Shaping a nanobody against the UPF0237 protein JOZ94_30920

The surface our nanobody covers is an exposed strand and the face of a neighbouring helix, with hydrophobic side chains lying between them. It belongs to JOZ94_30920, a UPF0237 protein from Hyphomicrobiales. Every structure and binding outcome here is computed, not measured.

Here is the target: MKSPRSPRPTRNTDPGPQPAAHPAPLSGRAIVTIIGSDRVGIIAGIANVIAEANVNILDISQSVIREFFTMIMMVDLSAASISFEALADNLARKGTNLGVKVEIQREEIFKAMHRI

And here is the starting nanobody: QVQLQESGGGLVQAGGSLRLSCAASGNISSINLMGWYRQAPGKERELVASILYEIIKKYADSVKGRFTISRDNAKNTVYLQMNSLKPEDTAVYYCAANTRRNWRYSFRGGGEFDYWGQGTQVTVSS

Modelled complex:
């Protein structure tokens, strides 16, 4: 049993775009992934970027395997003060400055890829 | 092993303030998550506040704006500043810490804690 891929991008045609006619957000939640060495300042730096964007952290999971550190955060973007793209850029830039890999993906992207 | 010792409890008038301290000792090199729970007579223990990496803080709705959690990593001590105290805040307050390297922390459900203090009584009189 296969469900269709969602969300499906559509072209906006006539009538022209209105603020209320903008594509509805698929989810106000996103997943932040941090991978790197087990260094304390990394988490503080990333949390500051999230807080400055007025983004709430809903869940955090930490896993440490040998010297490798991974953290996954579920965040709520509904009150974000910047765009998703700006937040993603800020997180990636902070990650580079800290010597770690930081990514953010919308929750709906994960669900569509896994068809669950 | 980890030992947690609370202090700063006592009797205070409604509207007053108290500051609780929890000092961690023993094998404490990896404690990144600490928190405060409370239990009133006849009630279940509930999360009051938690702090992760000195910066990510969570509060119970009933204490937001009145209580502040903070941590001094140099002293391995977590604090709970309690302002505008109400009789409903009367409880035994417990310090908690997580020493595990793999853990999950839910904003709705709190964190995983494997060490607990013996508790300190806070009594708020009307």
């Amino acid at each position: 049993m296969k469900s269709p891929r969602s969300p499906r991008p559509t072209r906006n045609t006539d009538p022209g775009p209105q603020p209320a006619a903008h594509p509805a957000p698929l989810s106000g939640r996103a997943i932040v992934t941090i991978i790197g060495s087990d260094r304390v300042g990394i988490i503080a730096g990333i949390a500051n970027v999230i807080a400055e964007a007025n983004v709430n952290i809903l869940d955090i999971s930490q896993s440490v395997i040998r010297e490798f550190f991974t953290m996954i955060m579920m965040v709520d973007l509904s009150a974000a003060s910047i765009s998703f793209e700006a937040l993603a850029d800020n997180l990636a830039r902070k990650g580079t400055n800290l010597g770690v890999k930081v990514e953010i993906q919308r929750e709906e992207i994960f669900k569509a890829m896994h068809r669950i | 092993q980890v030992q947690l010792q609370e202090s700063g409890g006592g009797l205070v008038q409604a509207g007053g303030s108290l500051r609780l301290s929890c000092a961690a000792s023993g094998n404490i090199s990896s404690i990144n998550l600490m928190g405060w729970y409370r239990q009133a007579p006849g009630k279940e223990r509930e999360l009051v506040a938690s702090i992760l990496y000195e910066i990510i803080k969570k509060y119970a709705d009933s204490v937001k704006g009145r209580f502040t959690i903070s941590r001094d990593n140099a002293k391995n001590t977590v604090y709970l500043q309690m302002n505008s105290l109400k009789p409903e805040d009367t409880a035994v307050y417990y310090c908690a810490a997580n020493t595990r390297r793999n853990w999950r922390y839910s904003f709705r459900g709190g964190g995983e804690f494997d060490y607990w203090g013996q508790g300190t009584q806070v009594t708020v009189s009307s």

Numbering runs sequentially along each chain, without an antibody scheme. At the start, the nanobody's CDR3 loop pairs its backbone with the target strand at Leu58, Ile60 and Gln62, while CDR2 rests on the helix. Each step mutates the parent sequence, meaning the best nanobody so far.

We begin with Leu52→Asp, Asn102→Asp and Phe107→Trp, and predicted binding is far weaker. Originally, these positions graze target Ile60, hydrogen-bond to its Val64 backbone and lie against its Leu58, respectively. The variant cannot be placed reliably. Burying new negative charges may be costly, but we cannot separate the three effects.

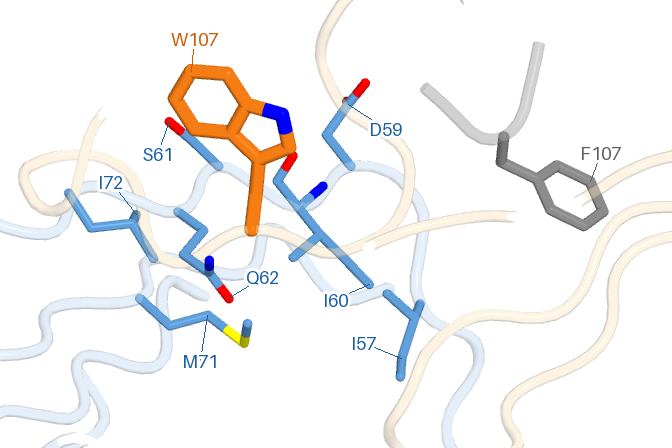
Phe107→Trp near target Asp59 and Ile60, with the old side chain gray, the new one orange and target residues blue. These views use one predicted model apiece and draw its polar contacts as dashes; only those that persist from model to model count as bonds in the text.

Tyr53→Asn with Ser106→Asn scores level with the parent sequence, which we keep. The smaller Asn53 loses a hydrogen bond to target Gln62 and most contact with its Ile43, while Asn106 touches target Asp59 without serine's hydrogen bond. Binder Leu52 and Trp103 settle against Ile43, perhaps compensating.

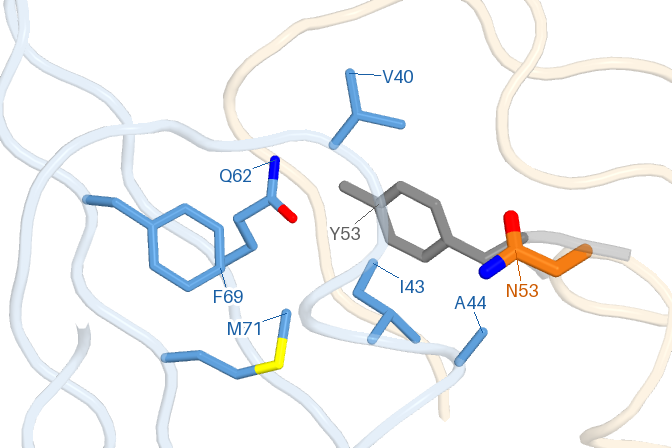
Tyr53→Asn beside target Ile43, Ala44 and Gln62.

Ile55→Pro and Arg101→Ile leave predicted binding about the same, and neither is kept. Proline spreads its contact from target Asn48 to Ala47 and Ala51. Ile101 preserves the backbone bond to target Gln62 and contact with Val64, but the bond to target Arg66 goes, as does binder Tyr53's bond to Gln62.

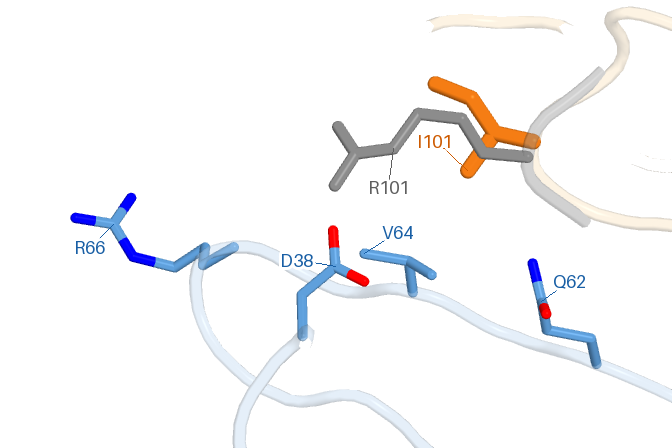
Arg101→Ile near target Gln62, Val64 and Arg66.

The next step, Trp103→Thr with Tyr105→Arg, is expected to reduce affinity sharply. Both original residues pair with the target strand, and the tryptophan also covers target Ile60, Gln62 and Met71. No dependable arrangement emerges. Plausibly threonine is too small for that patch, though the new arginine could contribute.

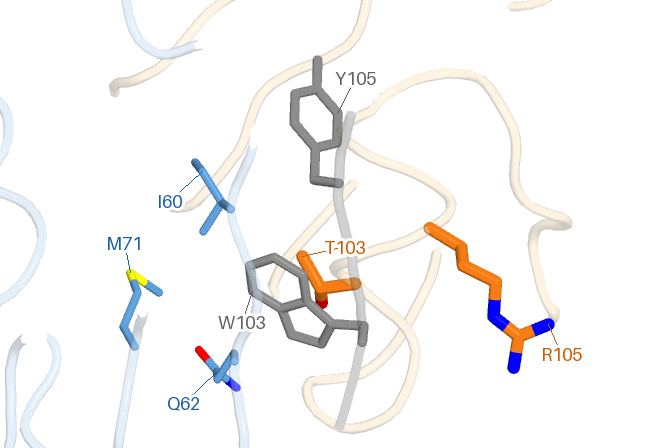
Trp103→Thr and Tyr105→Arg with target Ile60, Gln62 and Met71.

Asn102→Leu with Tyr105→Leu scores far below the parent sequence. The original residues hydrogen-bond to the target backbone at Val64 and Ile60, and the variant's placement is uncertain. Leucine can still pair through its backbone, but it cannot replace asparagine's side-chain hydrogen bond.

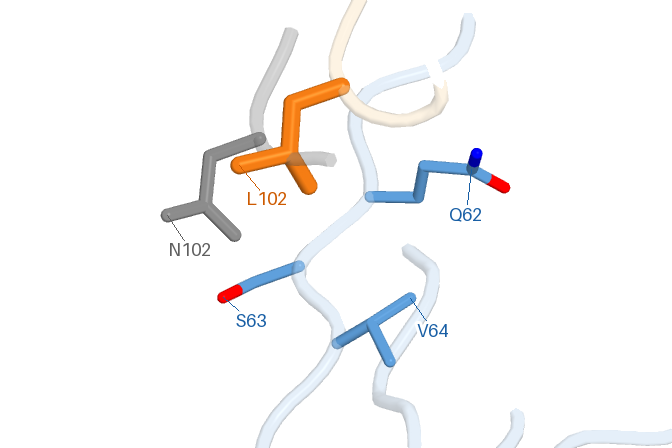
Asn102→Leu beside target Gln62, Ser63 and Val64.

With Ile56→Leu and Tyr105→Glu, predicted binding is much weaker. Binder Ile56 normally fits against target Ala47 and Ile57, but now no convincing complex forms. Altered branching might spoil that fit, or glutamate might be unwelcome near target Asp59.

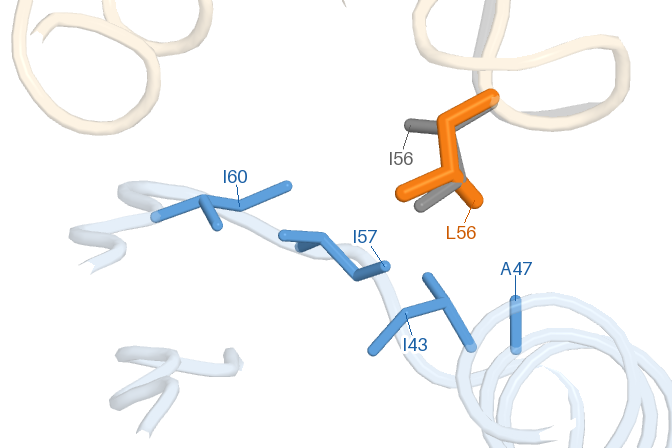
Ile56→Leu among target Ala47, Ile57 and Ile60.

Arg101→Glu with Tyr105→Leu scores about the same, so the parent sequence stays. Both positions keep their backbone bonds to the strand. The bond to target Arg66 disappears, while binder Ile55 reaches target Ala44 and binder Lys58 bonds to target Asn56 and Ile57. Leucine's tolerance here points to Asn102→Leu as the earlier problem.

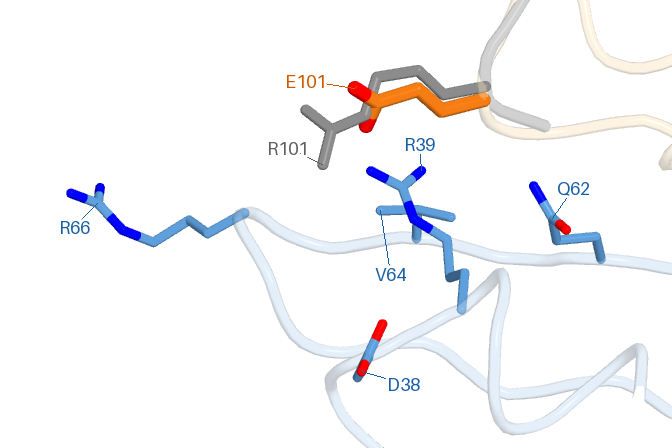
Arg101→Glu near target Asp38, Val64 and Arg66.

Ile56→His and Arg104→Tyr are expected to reduce affinity greatly. The isoleucine occupies a nonpolar spot by target Ala47 and Ile57, whereas the arginine only brushes the strand. Polar histidine may suit that spot poorly, although there is no trustworthy pose to check.

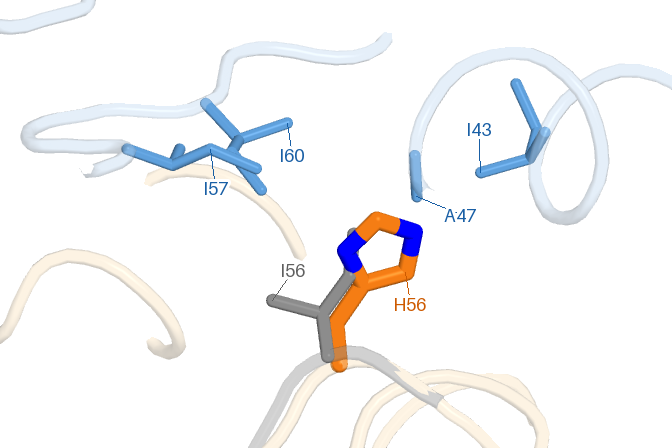
Ile56→His among target Ile43, Ala47 and Ile57.

Arg101→Ser with Tyr105→Leu makes little difference to predicted binding and is set aside. Strand pairing and contact with target Val64 survive, although contacts with its Arg66 and Ile57 go. Position 101 apparently can do its main job without a positive charge.

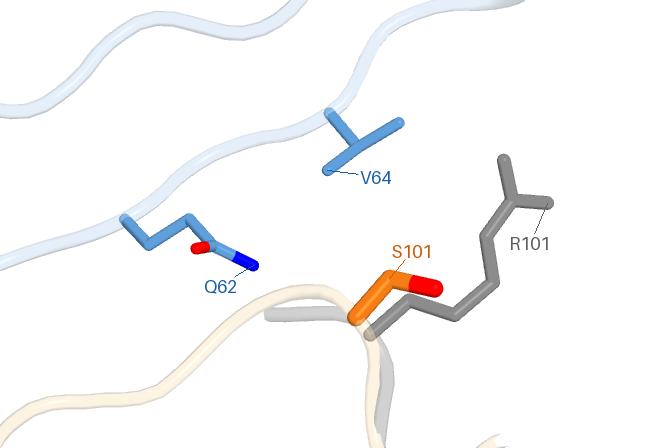
Arg101→Ser beside target Gln62 and Val64.

Tyr53→Asn, Tyr105→Trp and Phe107→Leu together score above the parent sequence and are carried forward. Trp105 keeps the backbone pairing and lays its larger ring against target Asp59 and Ile60, while Leu107 holds target Leu58 as phenylalanine did. Binder Leu52 takes over contact with target Ile43, and positions 53 and 106 lose their hydrogen bonds. The added ring contact is a plausible contributor, but it is never tested alone.

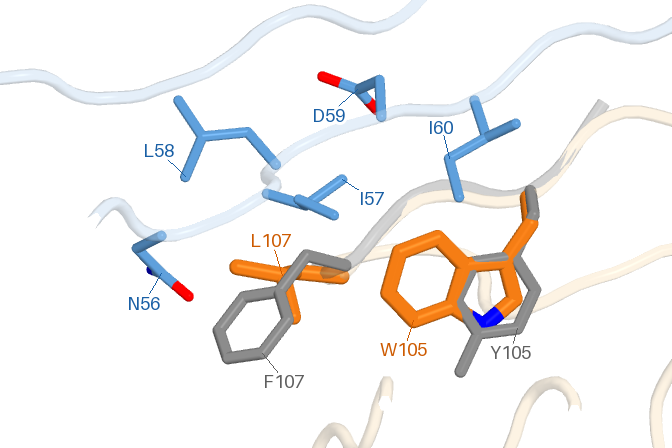
Tyr105→Trp and Phe107→Leu along target Leu58, Asp59 and Ile60.

After Arg101→His and Arg104→Leu, predicted binding is far weaker. In this parent sequence, Arg101 meets target Gln62 and Val64, and Arg104 leans on target Ser61. The variant finds no reliable position. Since 101 has accepted varied replacements, suspicion falls tentatively on 104.

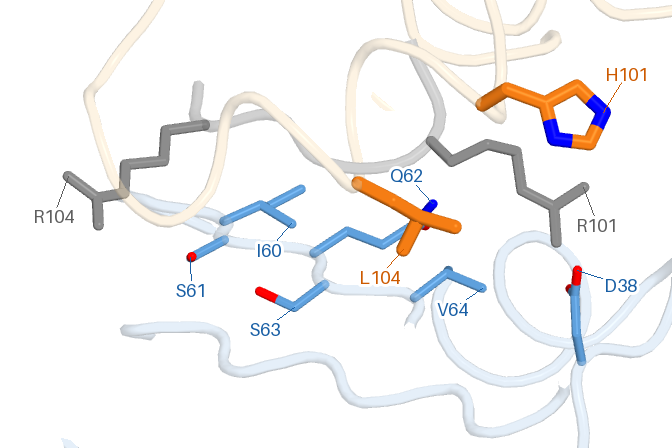
Arg101→His and Arg104→Leu near target Ser61, Gln62 and Val64.

Asn53→Phe with Ile55→Gln is expected to enhance affinity, giving a new parent sequence. Phenylalanine covers target Ile43 and Ala44, nonpolar residues that asparagine hardly reaches. Glutamine trades contact with target Ala47 for hydrogen bonds to the side chain and backbone of its Asn48. Either match could help. The nanobody also shifts, and its Leu52 and Ile56 lose helix contacts.

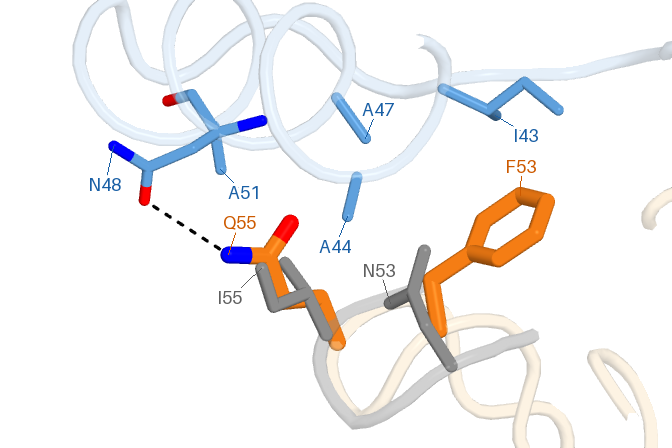
Ile55→Gln and Asn53→Phe by target Ile43, Ala44 and Asn48.

Leu52→Asp with Arg101→Leu scores far below the parent sequence. Arg101 by now forms a salt bridge with target Asp38, which leucine cannot make, and aspartate again brings charge near target Ile60. Either could explain why no credible complex appears.

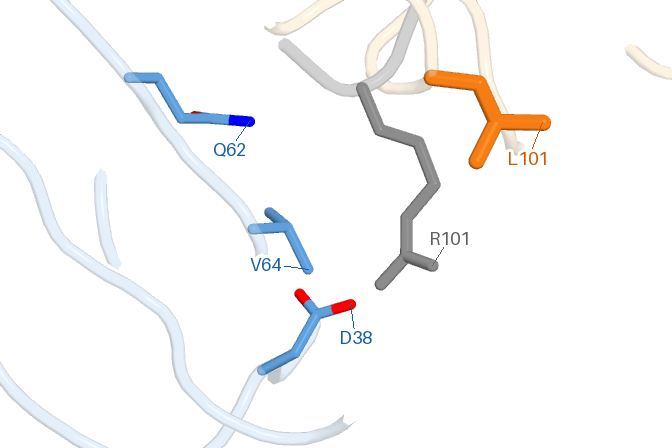
Arg101→Leu near target Asp38, Gln62 and Val64.

For Asn102→Phe and Leu107→Phe, predicted binding is much weaker, with no well-defined pose. Phenylalanine at 107 sits against target Leu58 in the starting design, so the likelier cause is at 102, where a bulky ring replaces the amide bonded to target Val64.

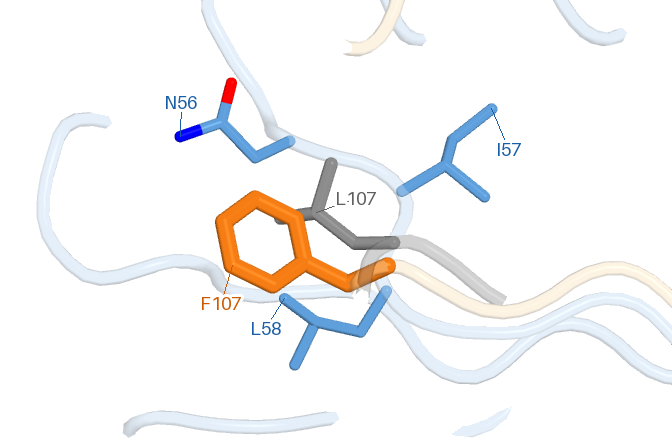
Leu107→Phe beside target Asn56, Ile57 and Leu58.

Gln55→Phe, Arg101→Tyr and Ser106→His are expected to reduce affinity severely. They remove the side chains bonded to target Asn48 and Asp38, and add bulk where serine skims target Leu58 and Asp59. With the placement unresolved, we cannot apportion the loss.

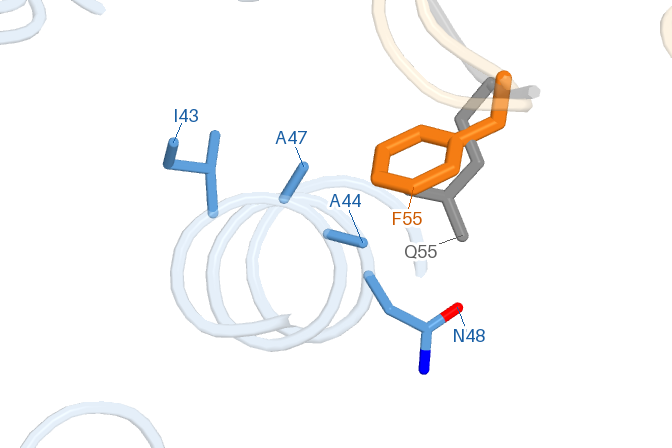
Gln55→Phe by target Ala44, Ala47 and Asn48.

Phe53→Tyr with Asn102→Thr scores far below the parent sequence. In a shifted pose, tyrosine keeps target Ile43, leaves Ala44 and hydrogen-bonds to target Arg39. The shorter threonine loses the bond to target Val64's backbone, a loss that may outweigh the contacts gained here and elsewhere.

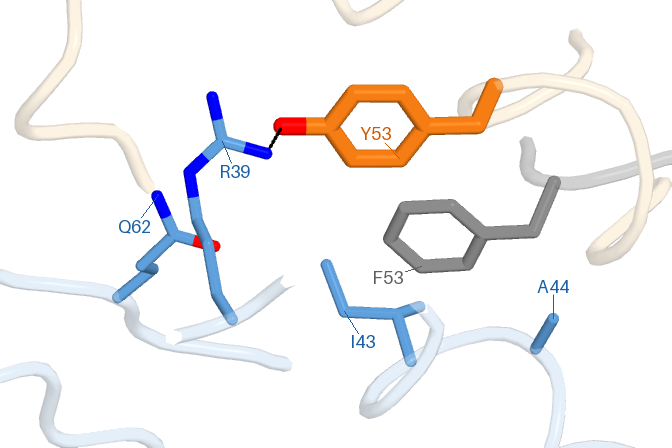
Phe53→Tyr near target Arg39, Ile43 and Ala44.

With Leu52→Ile and Lys58→Ser, predicted binding is stronger, and we keep both. Position 52 still only grazes target Ile60, and binder position 58 has no lasting contact before or after. The pose shifts, returning binder Ile56 to target Ala47, but the mutated residues' own contacts do not explain the gain.

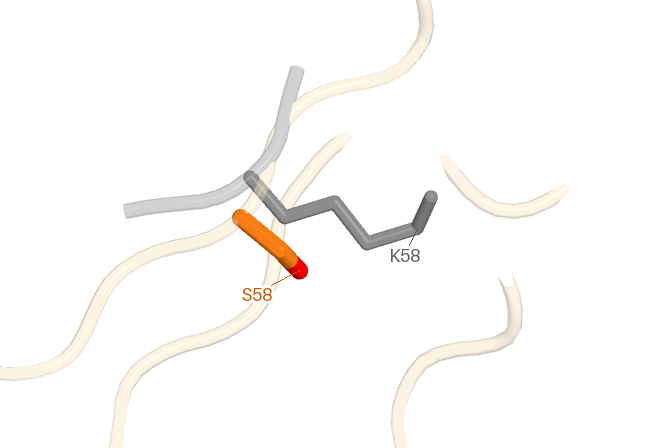
Lys58→Ser, with no target residue close enough to be drawn.

That gives the best design, which scores far above the start and has a confidently predicted interface. It carries Leu52→Ile, Tyr53→Phe, Ile55→Gln, Lys58→Ser, Tyr105→Trp and Phe107→Leu.

Its sequence is: QVQLQESGGGLVQAGGSLRLSCAASGNISSINLMGWYRQAPGKERELVASIIFEQIKSYADSVKGRFTISRDNAKNTVYLQMNSLKPEDTAVYYCAANTRRNWRWSLRGGGEFDYWGQGTQVTVSS

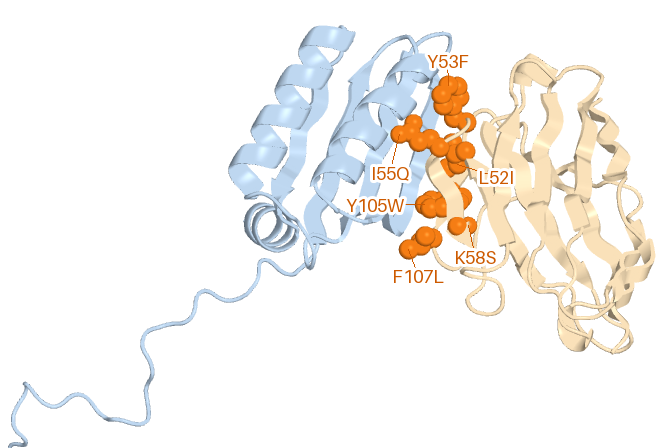
The final complex, with the target pale blue, the nanobody pale orange and side chains that differ from the start as orange spheres.

So what does this target want? The predictions favor a CDR3 that pairs with the target strand through positions 103, 105 and 107, with tryptophans at the first two covering target Ile60 and leucine at the third against target Leu58. They favor Asn102 for its bond to the target backbone, and probably Arg104, while 101 is more forgiving. In CDR2, they favor hydrophobic Ile56 between helix and strand, and an amide at 55 facing target Asn48. Phe53 arrives with a gain, though it is not a main contact in the final model.

The changes to avoid are aspartate at binder position 52, a small residue at 103, and replacements of Asn102 or Ile56, bearing in mind that each was tried only alongside other mutations.